Our target is a bacterial protein of the nuclear transport factor 2 family. The site spans a helix, the strands beside it and nearby loops, and our binder is a nanobody that reaches it through CDR2 and CDR3. Every structure here is predicted, and every binding outcome is computed from those structures, not measured.

Target sequence: MITFEVSEIIRTKKAQYCRFVDTKQWDGLSRLILPDAKFIFFGVDGGILHEFDSLQTWIELTAATLDGAHTSHRVSNSELTLLSKGQVAAIWAMEDYLLLRAKDGNPAQTMRGYGHYHEIWKQWDSDWFLAKLELTRTILEFKAAARSN

Starting nanobody: QVQLVESGGGVVQTGDSLMLSCTVSGHDLRNSAVGWFRQTPRKQREFVAAILWRLGSTIYGNSVKGRFTVSRDNAKNMVYLRMNSLKPEDTAVYFCAVARYDLFEILYEELYDYWGQGTQVTVSS

Folding the sequences together gives this model.
């Protein structure tokens, strides 16, 4: 059984994760995550879209991708399970909304998704860090402005 | 003006290899993704593979993973699709496309703004 104290630390850090992404605070985000963390992103059909074996690679791509975009990431319905001493599994319901502004003559576009984060958090030096993140999606919706002809 | 030109299509036998290429002009690829899609007469368009230009990261559709390889030549603004162990079900028109963003969801055709005219690949039994 996970303690209340550990669960609140991890919930706080996941909330910070979402805020740092949305406000593009990449240094803050990096401090929540182990350097060799693994990231796996799945599509609605259950296939792997992308995976990363390091924090630095994931941050570099994510920062470049979201440059000039506006995002909102929300999590809820947390399920935290102690796997072993210093390791916690976390499942979060998640939703994201991305506004991809008009660029190079192409209209603005939105992406709205729903799914779950599946995570491993590890204790290191009396603090807790994200070690693995998988995103599975159940709904993904795109909308674009009509093109002028 | 952005232009995408595919080449390298043709008729081959089951088990053969083939390489498609795509030349992209008029667009800065540094923060873009270049993808390959294919279309058969019976079905909607299927994602094949993509490369995220800045880091060279690659993504593959489930039906081609392990058999196809996407790569790029930064200097020539070219993308290649090497297709190994070809099967009759790989028969399709193959399209090169460019997305203005290199998002993780690059398998979804909605994110691609520019499309080539396509090149036919036919795999005989």
């Amino acid at each position: 059984m996970i303690t209340f104290e550990v669960s609140e630390i991890i919930r706080t850090k996941k909330a910070q994760y979402c805020r740092f992404v949305d406000t593009k605070q990449w240094d803050g985000l990096s401090r929540l995550i182990l350097p060799d963390a693994k990231f796996i992103f799945f599509g609605v059909d259950g296939g792997i879209l992308h995976e990363f074996d390091s924090l630095q690679t994931w941050i570099e791509l994510t920062a470049a991708t979201l440059d000039g975009a506006h995002t909102s990431h929300r999590v809820s319905n947390s399920e935290l399970t102690l796997l072993s001493k210093g390791q916690v599994a976390a499942i979060w319901a998640m939703e994201d909304y991305l506004l991809l502004r008009a660029k190079d003559g192409n209209p603005a576009q939105t992406m709205r998704g729903y799914g779950h984060y599946h995570e491993i958090w590890k204790q290191w030096d009396s603090d807790w860090f994200l070690a693995k993140l998988e995103l599975t999606r159940t709904i993904l919706e795109f909308k674009a402005a009509a093109r002028s002809n | 003006q952005v232009q995408l030109v595919e080449s390298g299509g043709g008729v081959v036998q089951t088990g053969d290899s083939l390489m498609l290429s795509c030349t992209v002009s008029g667009h800065d690829l540094r923060n873009s993704a270049v993808g390959w899609f294919r279309q058969t007469p019976r079905k909607q368009r299927e994602f094949v593979a993509a490369i995220l230009w800045r880091l060279g990261s690659t993504i593959y559709g489930n039906s081609v993973k392990g058999r196809f390889t996407v790569s790029r030549d930064n200097a020539k603004n070219m993308v290649y699709l090497r297709m190994n162990s070809l099967k009759p079900e790989d028969t399709a028109v193959y399209f090169c496309a460019v997305a203005r963003y290199d998002l993780f969801e690059i398998l979804y055709e909605e994110l691609y703004d520019y499309w080539g005219q396509g090149t036919q690949v036919t795999v005989s039994s």

We number sequentially along each chain, without an antibody scheme. Each candidate is built on the baseline, our best design so far, and compared with it.

## Candidate 1: position 108

With Tyr108 to Phe in CDR3, predicted binding comes out weaker than for the baseline. The tyrosine lies against the target's Leu140 and Phe142 and hydrogen-bonds to its Val44 backbone. Phenylalanine lacks the hydroxyl, which may matter, but we get no reliable pose to inspect.

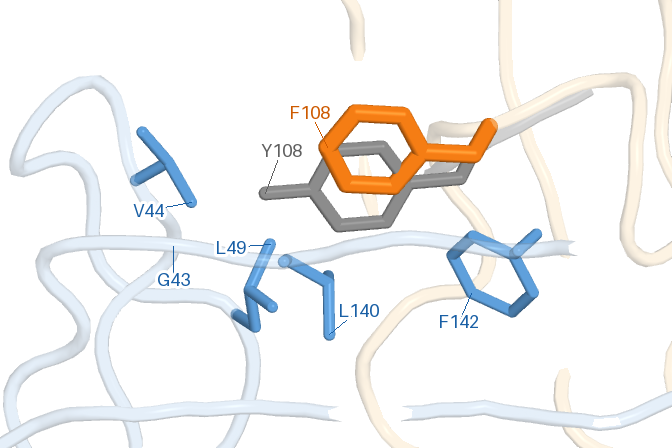
Tyr108 to Phe near the target's Val44, Leu140 and Phe142, with the old side chain gray, the new one orange and target residues blue. Here and below, any dashes link polar atoms that lie close in one sampled model; the text goes by what most predictions agree on, which may be fewer bonds.

## Candidate 2: positions 54, 57 and 101

What happens with Arg54 to Pro and Ser57 to Arg in CDR2, plus Tyr101 to Phe in CDR3, is that predicted binding goes down. In the baseline, Arg54 meets the target's Ala64, Ser57 grazes its His50, and Tyr101 touches its Leu100 and Lys103 while hydrogen-bonding to its Arg101 backbone. The new pose is uncertain, and we cannot single out a cause.

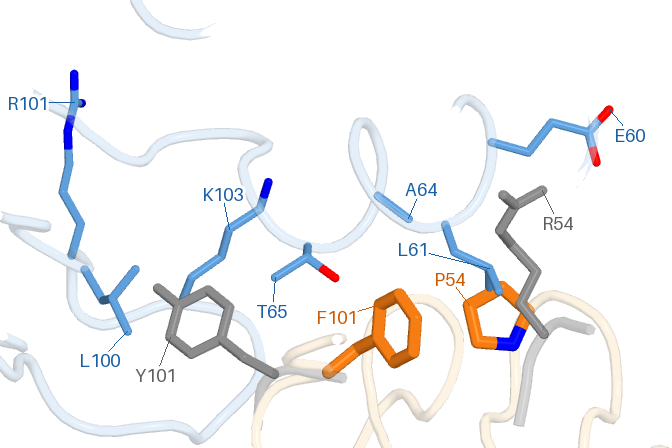
Arg54 to Pro and Tyr101 to Phe, with the target's Ala64, Leu100, Arg101 and Lys103.

## Candidate 3: position 105

Bearing Glu105 to Asp in CDR3, the nanobody is predicted to bind with roughly unchanged strength. Glutamate touches the target's Met111 and forms a salt bridge with its Arg137. In a shifted pose, the shorter aspartate trades these for the target's Leu49 and Leu140 and a hydrogen bond to its Val44 backbone, which may compensate. We keep glutamate.

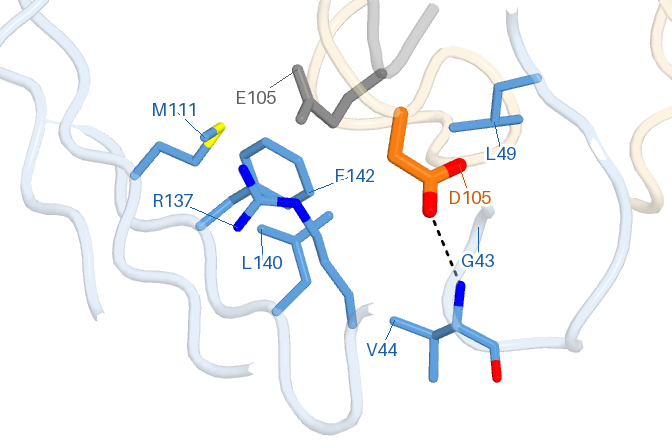
Glu105 to Asp among the target's Val44, Leu49, Met111, Arg137 and Leu140.

## Candidate 4: position 107

With Leu107 to Asn in CDR3, predicted binding comes out stronger. Both side chains touch the target's Leu49, so that contact explains little. Elsewhere, CDR2 gives up some contacts, while the binder's Leu103 gains the target's His50 and Leu61, and its Phe104 gains the target's Leu66. Perhaps the loop seats better. Asn107 joins the baseline.

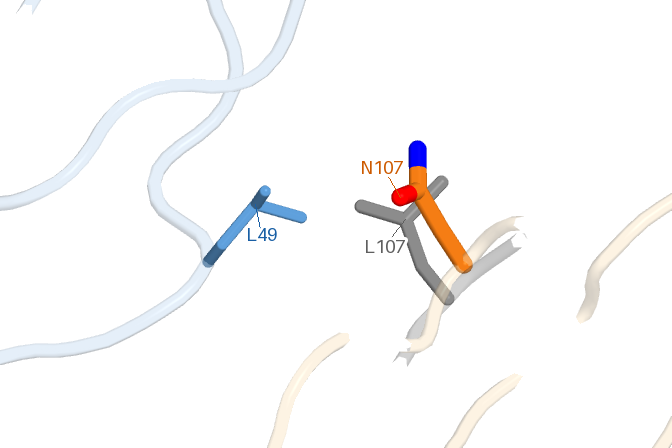
Leu107 to Asn beside the target's Leu49.

## Candidate 5: positions 110, 111 and 113

What happens with Glu110 to Arg, Leu111 to Phe and Asp113 to Glu, all in CDR3, is that predicted binding drops sharply. Glu110 and Leu111 normally meet the target's Phe142, Glu110 makes a backbone hydrogen bond to its Gln109, and Asp113 touches its Asn106. Reversed charge or added bulk could disturb this stretch, but no dependable pose emerges to tell us.

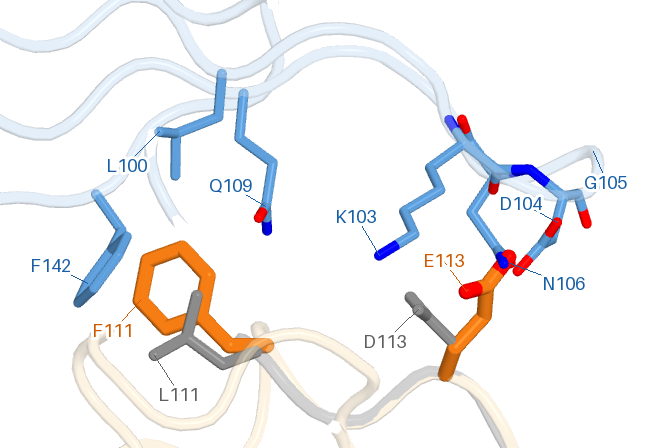
Leu111 to Phe and Asp113 to Glu, laid onto the baseline pose near the target's Asn106, Gln109 and Phe142.

## Candidate 6: position 101

Bearing Tyr101 to Val, the nanobody is predicted to bind less strongly. The tyrosine now rests against the target's Thr65 and Leu100, whereas the smaller valine only brushes Thr65. The binder's Phe104 also loses the target's Leu100, so thinner packing in these surroundings is a plausible cause.

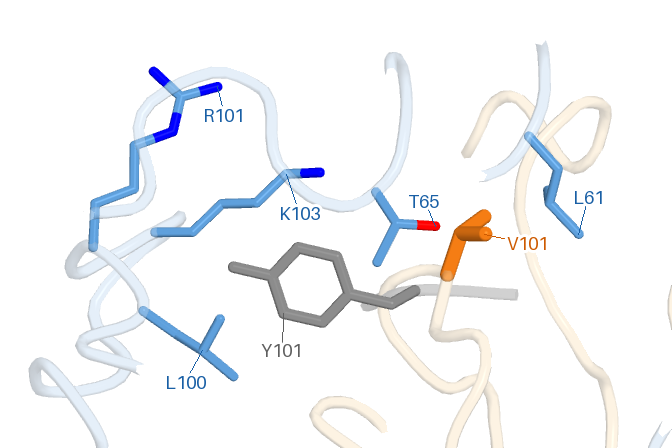
Tyr101 to Val near the target's Thr65 and Leu100.

## Candidate 7: positions 101 and 104

With Tyr101 to Val and Phe104 to Leu together, predicted binding comes out stronger. Valine gives up the target's Leu100 but now sits firmly against its Thr65. Leucine loses the target's Leu66, yet keeps its Thr65, Leu98, Leu100 and Met111, and a backbone hydrogen bond to its His50.

Since valine alone was a setback, Leu104 makes the difference in this pairing, perhaps because a less bulky side chain lets the loop settle. We carry both forward.

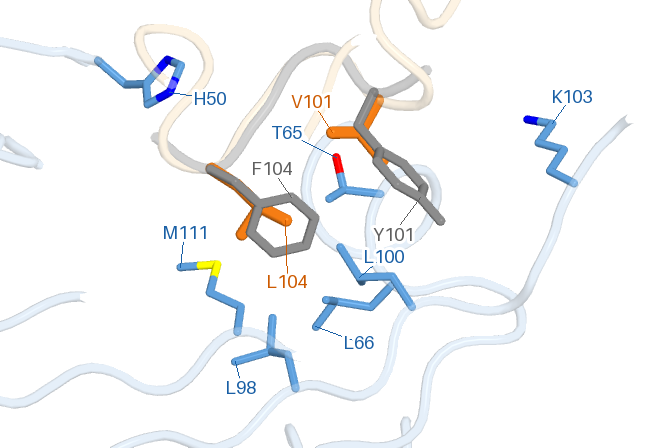
Tyr101 to Val and Phe104 to Leu, with the target's His50, Thr65, Leu98, Leu100 and Met111.

## Candidate 8: positions 102, 103 and 108

What happens with Asp102 to Ser, Leu103 to Phe and Tyr108 to His in CDR3 is that predicted binding goes up. Serine preserves a hydrogen bond to the target's Thr65, and histidine stays against its Leu140 and Phe142. Phenylalanine retains the target's His50, Phe52 and Thr65, loses Leu61, and adds Phe41, Thr62 and a backbone hydrogen bond to Thr65.

The binder's Arg54 also gains a salt bridge with the target's Glu60. An aromatic ring plausibly suits these aromatic neighbors, but we cannot divide the credit. All three mutations stay.

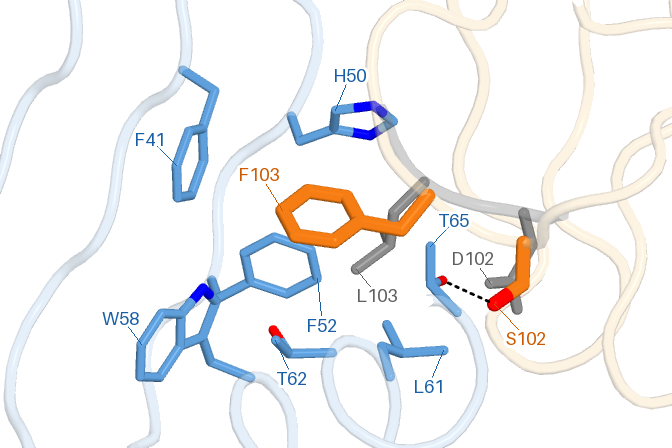
Asp102 to Ser and Leu103 to Phe, with the target's Phe41, His50, Phe52, Thr62 and Thr65.

## Candidate 9: position 105

Bearing Glu105 to Thr, the nanobody is predicted to bind far less strongly. Glutamate here lies along the target's Leu49 and Leu140 and pairs with its Arg137. Short, neutral threonine only skims Leu49. The pose moves, and the binder's Val101 and Ser102 let go of the target's Thr65. Unlike aspartate earlier, threonine finds no substitute hydrogen bond, which may explain the cost.

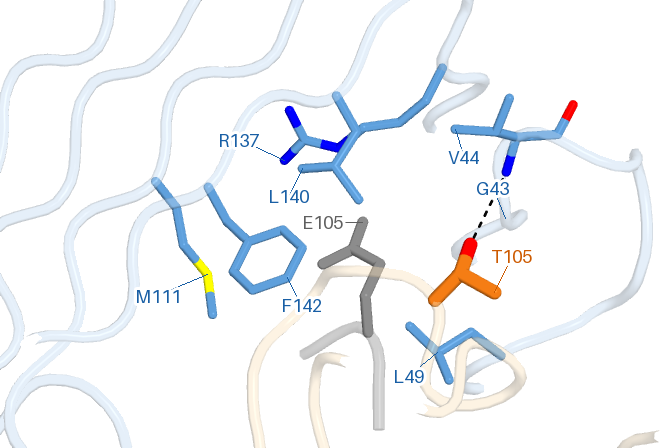
Glu105 to Thr near the target's Leu49, Arg137 and Leu140.

## Candidate 10: position 114

With Tyr114 to Arg in CDR3, predicted binding comes out about equal to the baseline. Tyrosine makes only glancing contact with the target's Asp104 and Asn106, while arginine forms a salt bridge with that aspartate. Such a pair may barely repay the cost of shedding water. We keep tyrosine.

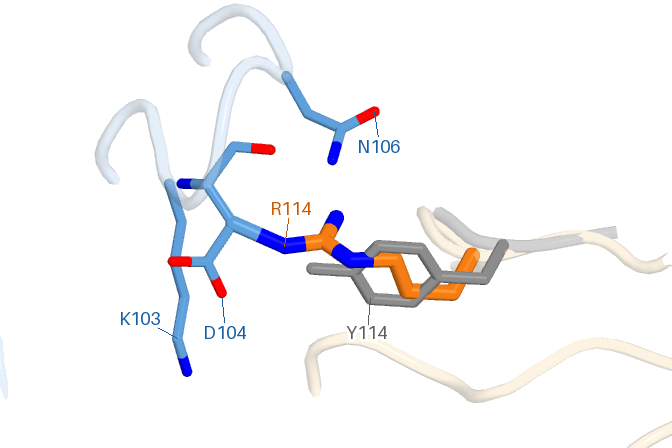
Tyr114 to Arg beside the target's Asp104 and Asn106.

## Candidate 11: position 101

What happens with Val101 to Ser is that predicted binding goes down. Serine still touches the target's Thr65, but offers less nonpolar surface. Despite some gains elsewhere, the binder's Ser102 loses its hydrogen bond to that threonine, and its Arg100 loses one to the target's Pro107 backbone. Valine may help position these neighbors.

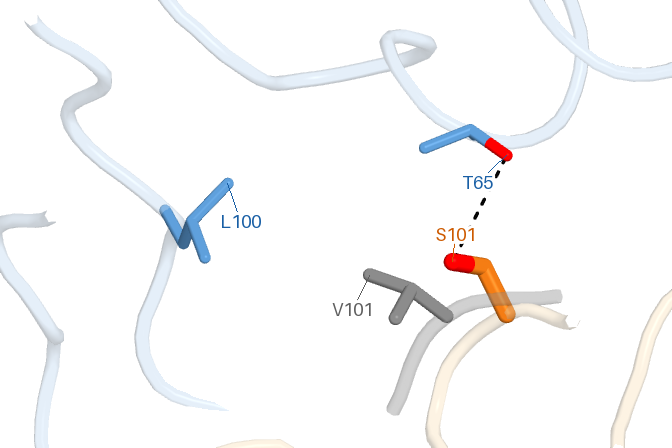
Val101 to Ser near the target's Thr65 and Leu100.

## Candidate 12: position 55

Bearing Leu55 to Met in CDR2, the nanobody is predicted to bind about as strongly as before. Either side chain nestles against the target's Phe52, Thr57 and Leu61, suggesting that both supply enough nonpolar surface. Leucine stays.

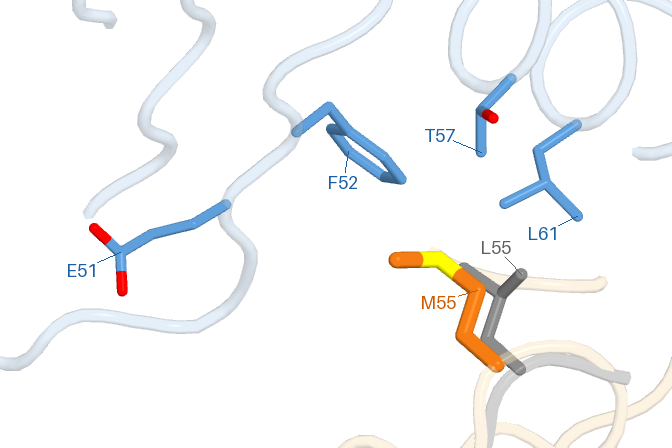
Leu55 to Met against the target's Phe52, Thr57 and Leu61.

## Candidate 13: positions 101 and 105

With Val101 to Ala and Glu105 to Gln, predicted binding comes out much weaker. Alanine scarcely reaches the target's Thr65, and the binder's Ser102 again loses its hydrogen bond there. Neutral glutamine keeps the target's Leu140 but loses its Leu49 and the Arg137 salt bridge. Either mutation, or both, could be responsible.

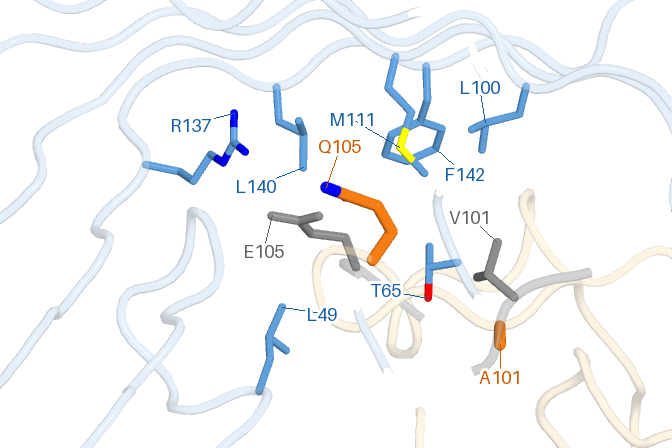
Val101 to Ala and Glu105 to Gln, with the target's Leu49, Thr65, Arg137 and Leu140.

## Candidate 14: position 59

What happens with Ile59 to Leu in CDR2 is that predicted binding stays about level. Both isomers touch the target's Leu49, and moving the branch seems to matter little. We keep isoleucine.

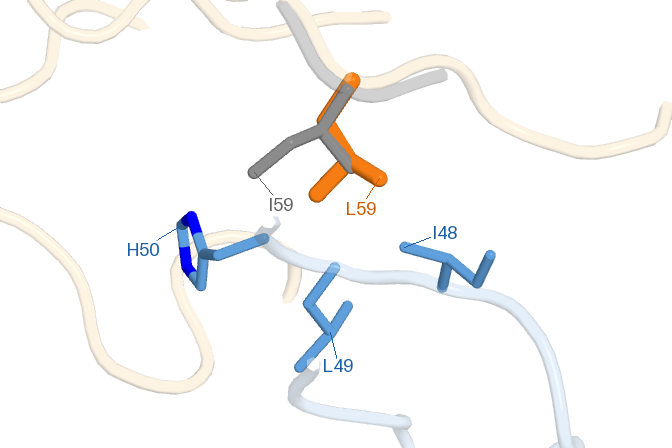
Ile59 to Leu beside the target's Leu49.

## Candidate 15: position 103

Bearing Phe103 to Trp, the nanobody is predicted to bind more strongly. Tryptophan keeps the target's Phe41, His50, Phe52 and Thr62, gives up Thr65, and reaches Trp58 and Leu61. It also hydrogen-bonds to the target's Thr62. The larger ring probably fills the space better, and its NH offers a donor that phenylalanine lacks. Trp103 joins the baseline.

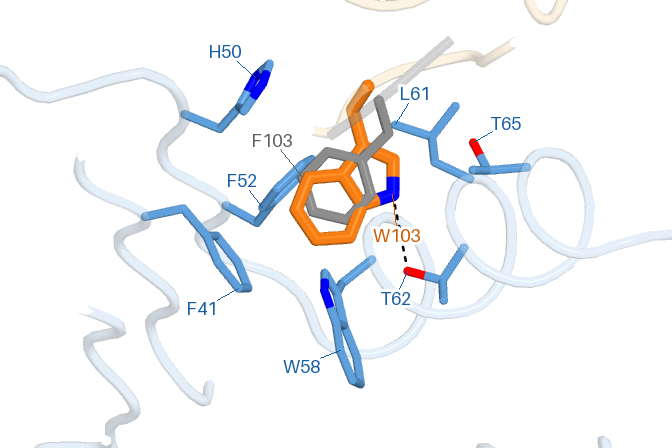
Phe103 to Trp among the target's Phe41, His50, Phe52, Trp58, Leu61 and Thr62.

## Candidate 16: position 107

With Asn107 to Gly, predicted binding comes out far weaker. Asparagine only grazes the target's Leu49, and glycine makes no lasting contact. That small loss hardly explains the result, though glycine's flexibility might unsettle the loop.

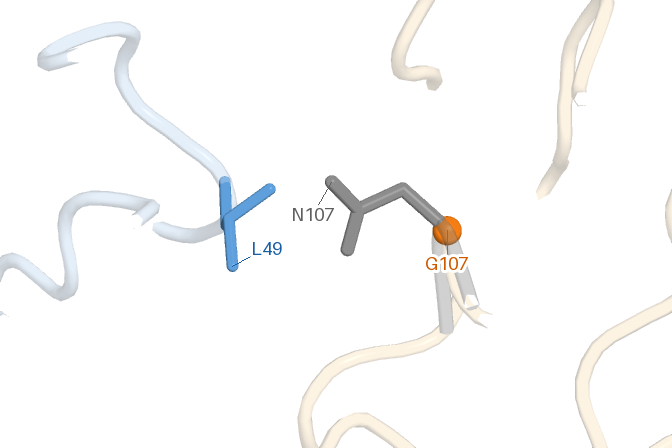
Asn107 to Gly near the target's Leu49.

## What the predictions favor

Our best design is candidate 15, with a confidently modelled interface and far stronger predicted binding than the start. Its changes all lie in CDR3: Val101, Ser102, Trp103, Leu104, Asn107 and His108.

Final nanobody: QVQLVESGGGVVQTGDSLMLSCTVSGHDLRNSAVGWFRQTPRKQREFVAAILWRLGSTIYGNSVKGRFTVSRDNAKNMVYLRMNSLKPEDTAVYFCAVARVSWLEINHEELYDYWGQGTQVTVSS

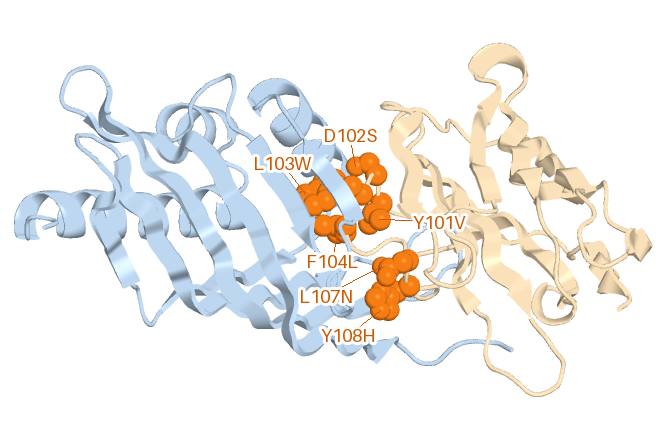
The final complex, with the target pale blue, the binder pale orange and side chains that differ from the start as orange spheres.

The predictions favor a large aromatic at binder position 103, between the target's helix and strands. Around the target's Thr65, they favor Val101 paired with Leu104, and Ser102 supplies hydrogen bonding. Position 105 appears to need an acid, with glutamate reaching the target's Arg137, and 107 does best with asparagine, possibly for loop shape.

The binder's His108, Glu110 and Leu111 cover the target's Phe142, while Arg54 pairs with its Glu60. Binder positions 55 and 59 tolerate similar nonpolar side chains, and a salt bridge from 114 adds no clear benefit.

The predictions argue against serine at 101, threonine at 105, glycine at 107, phenylalanine at 108, and the combined changes at 110, 111 and 113. Above all, judge each CDR3 side chain with its neighbors, since the same valine features in both a predicted loss and a predicted gain.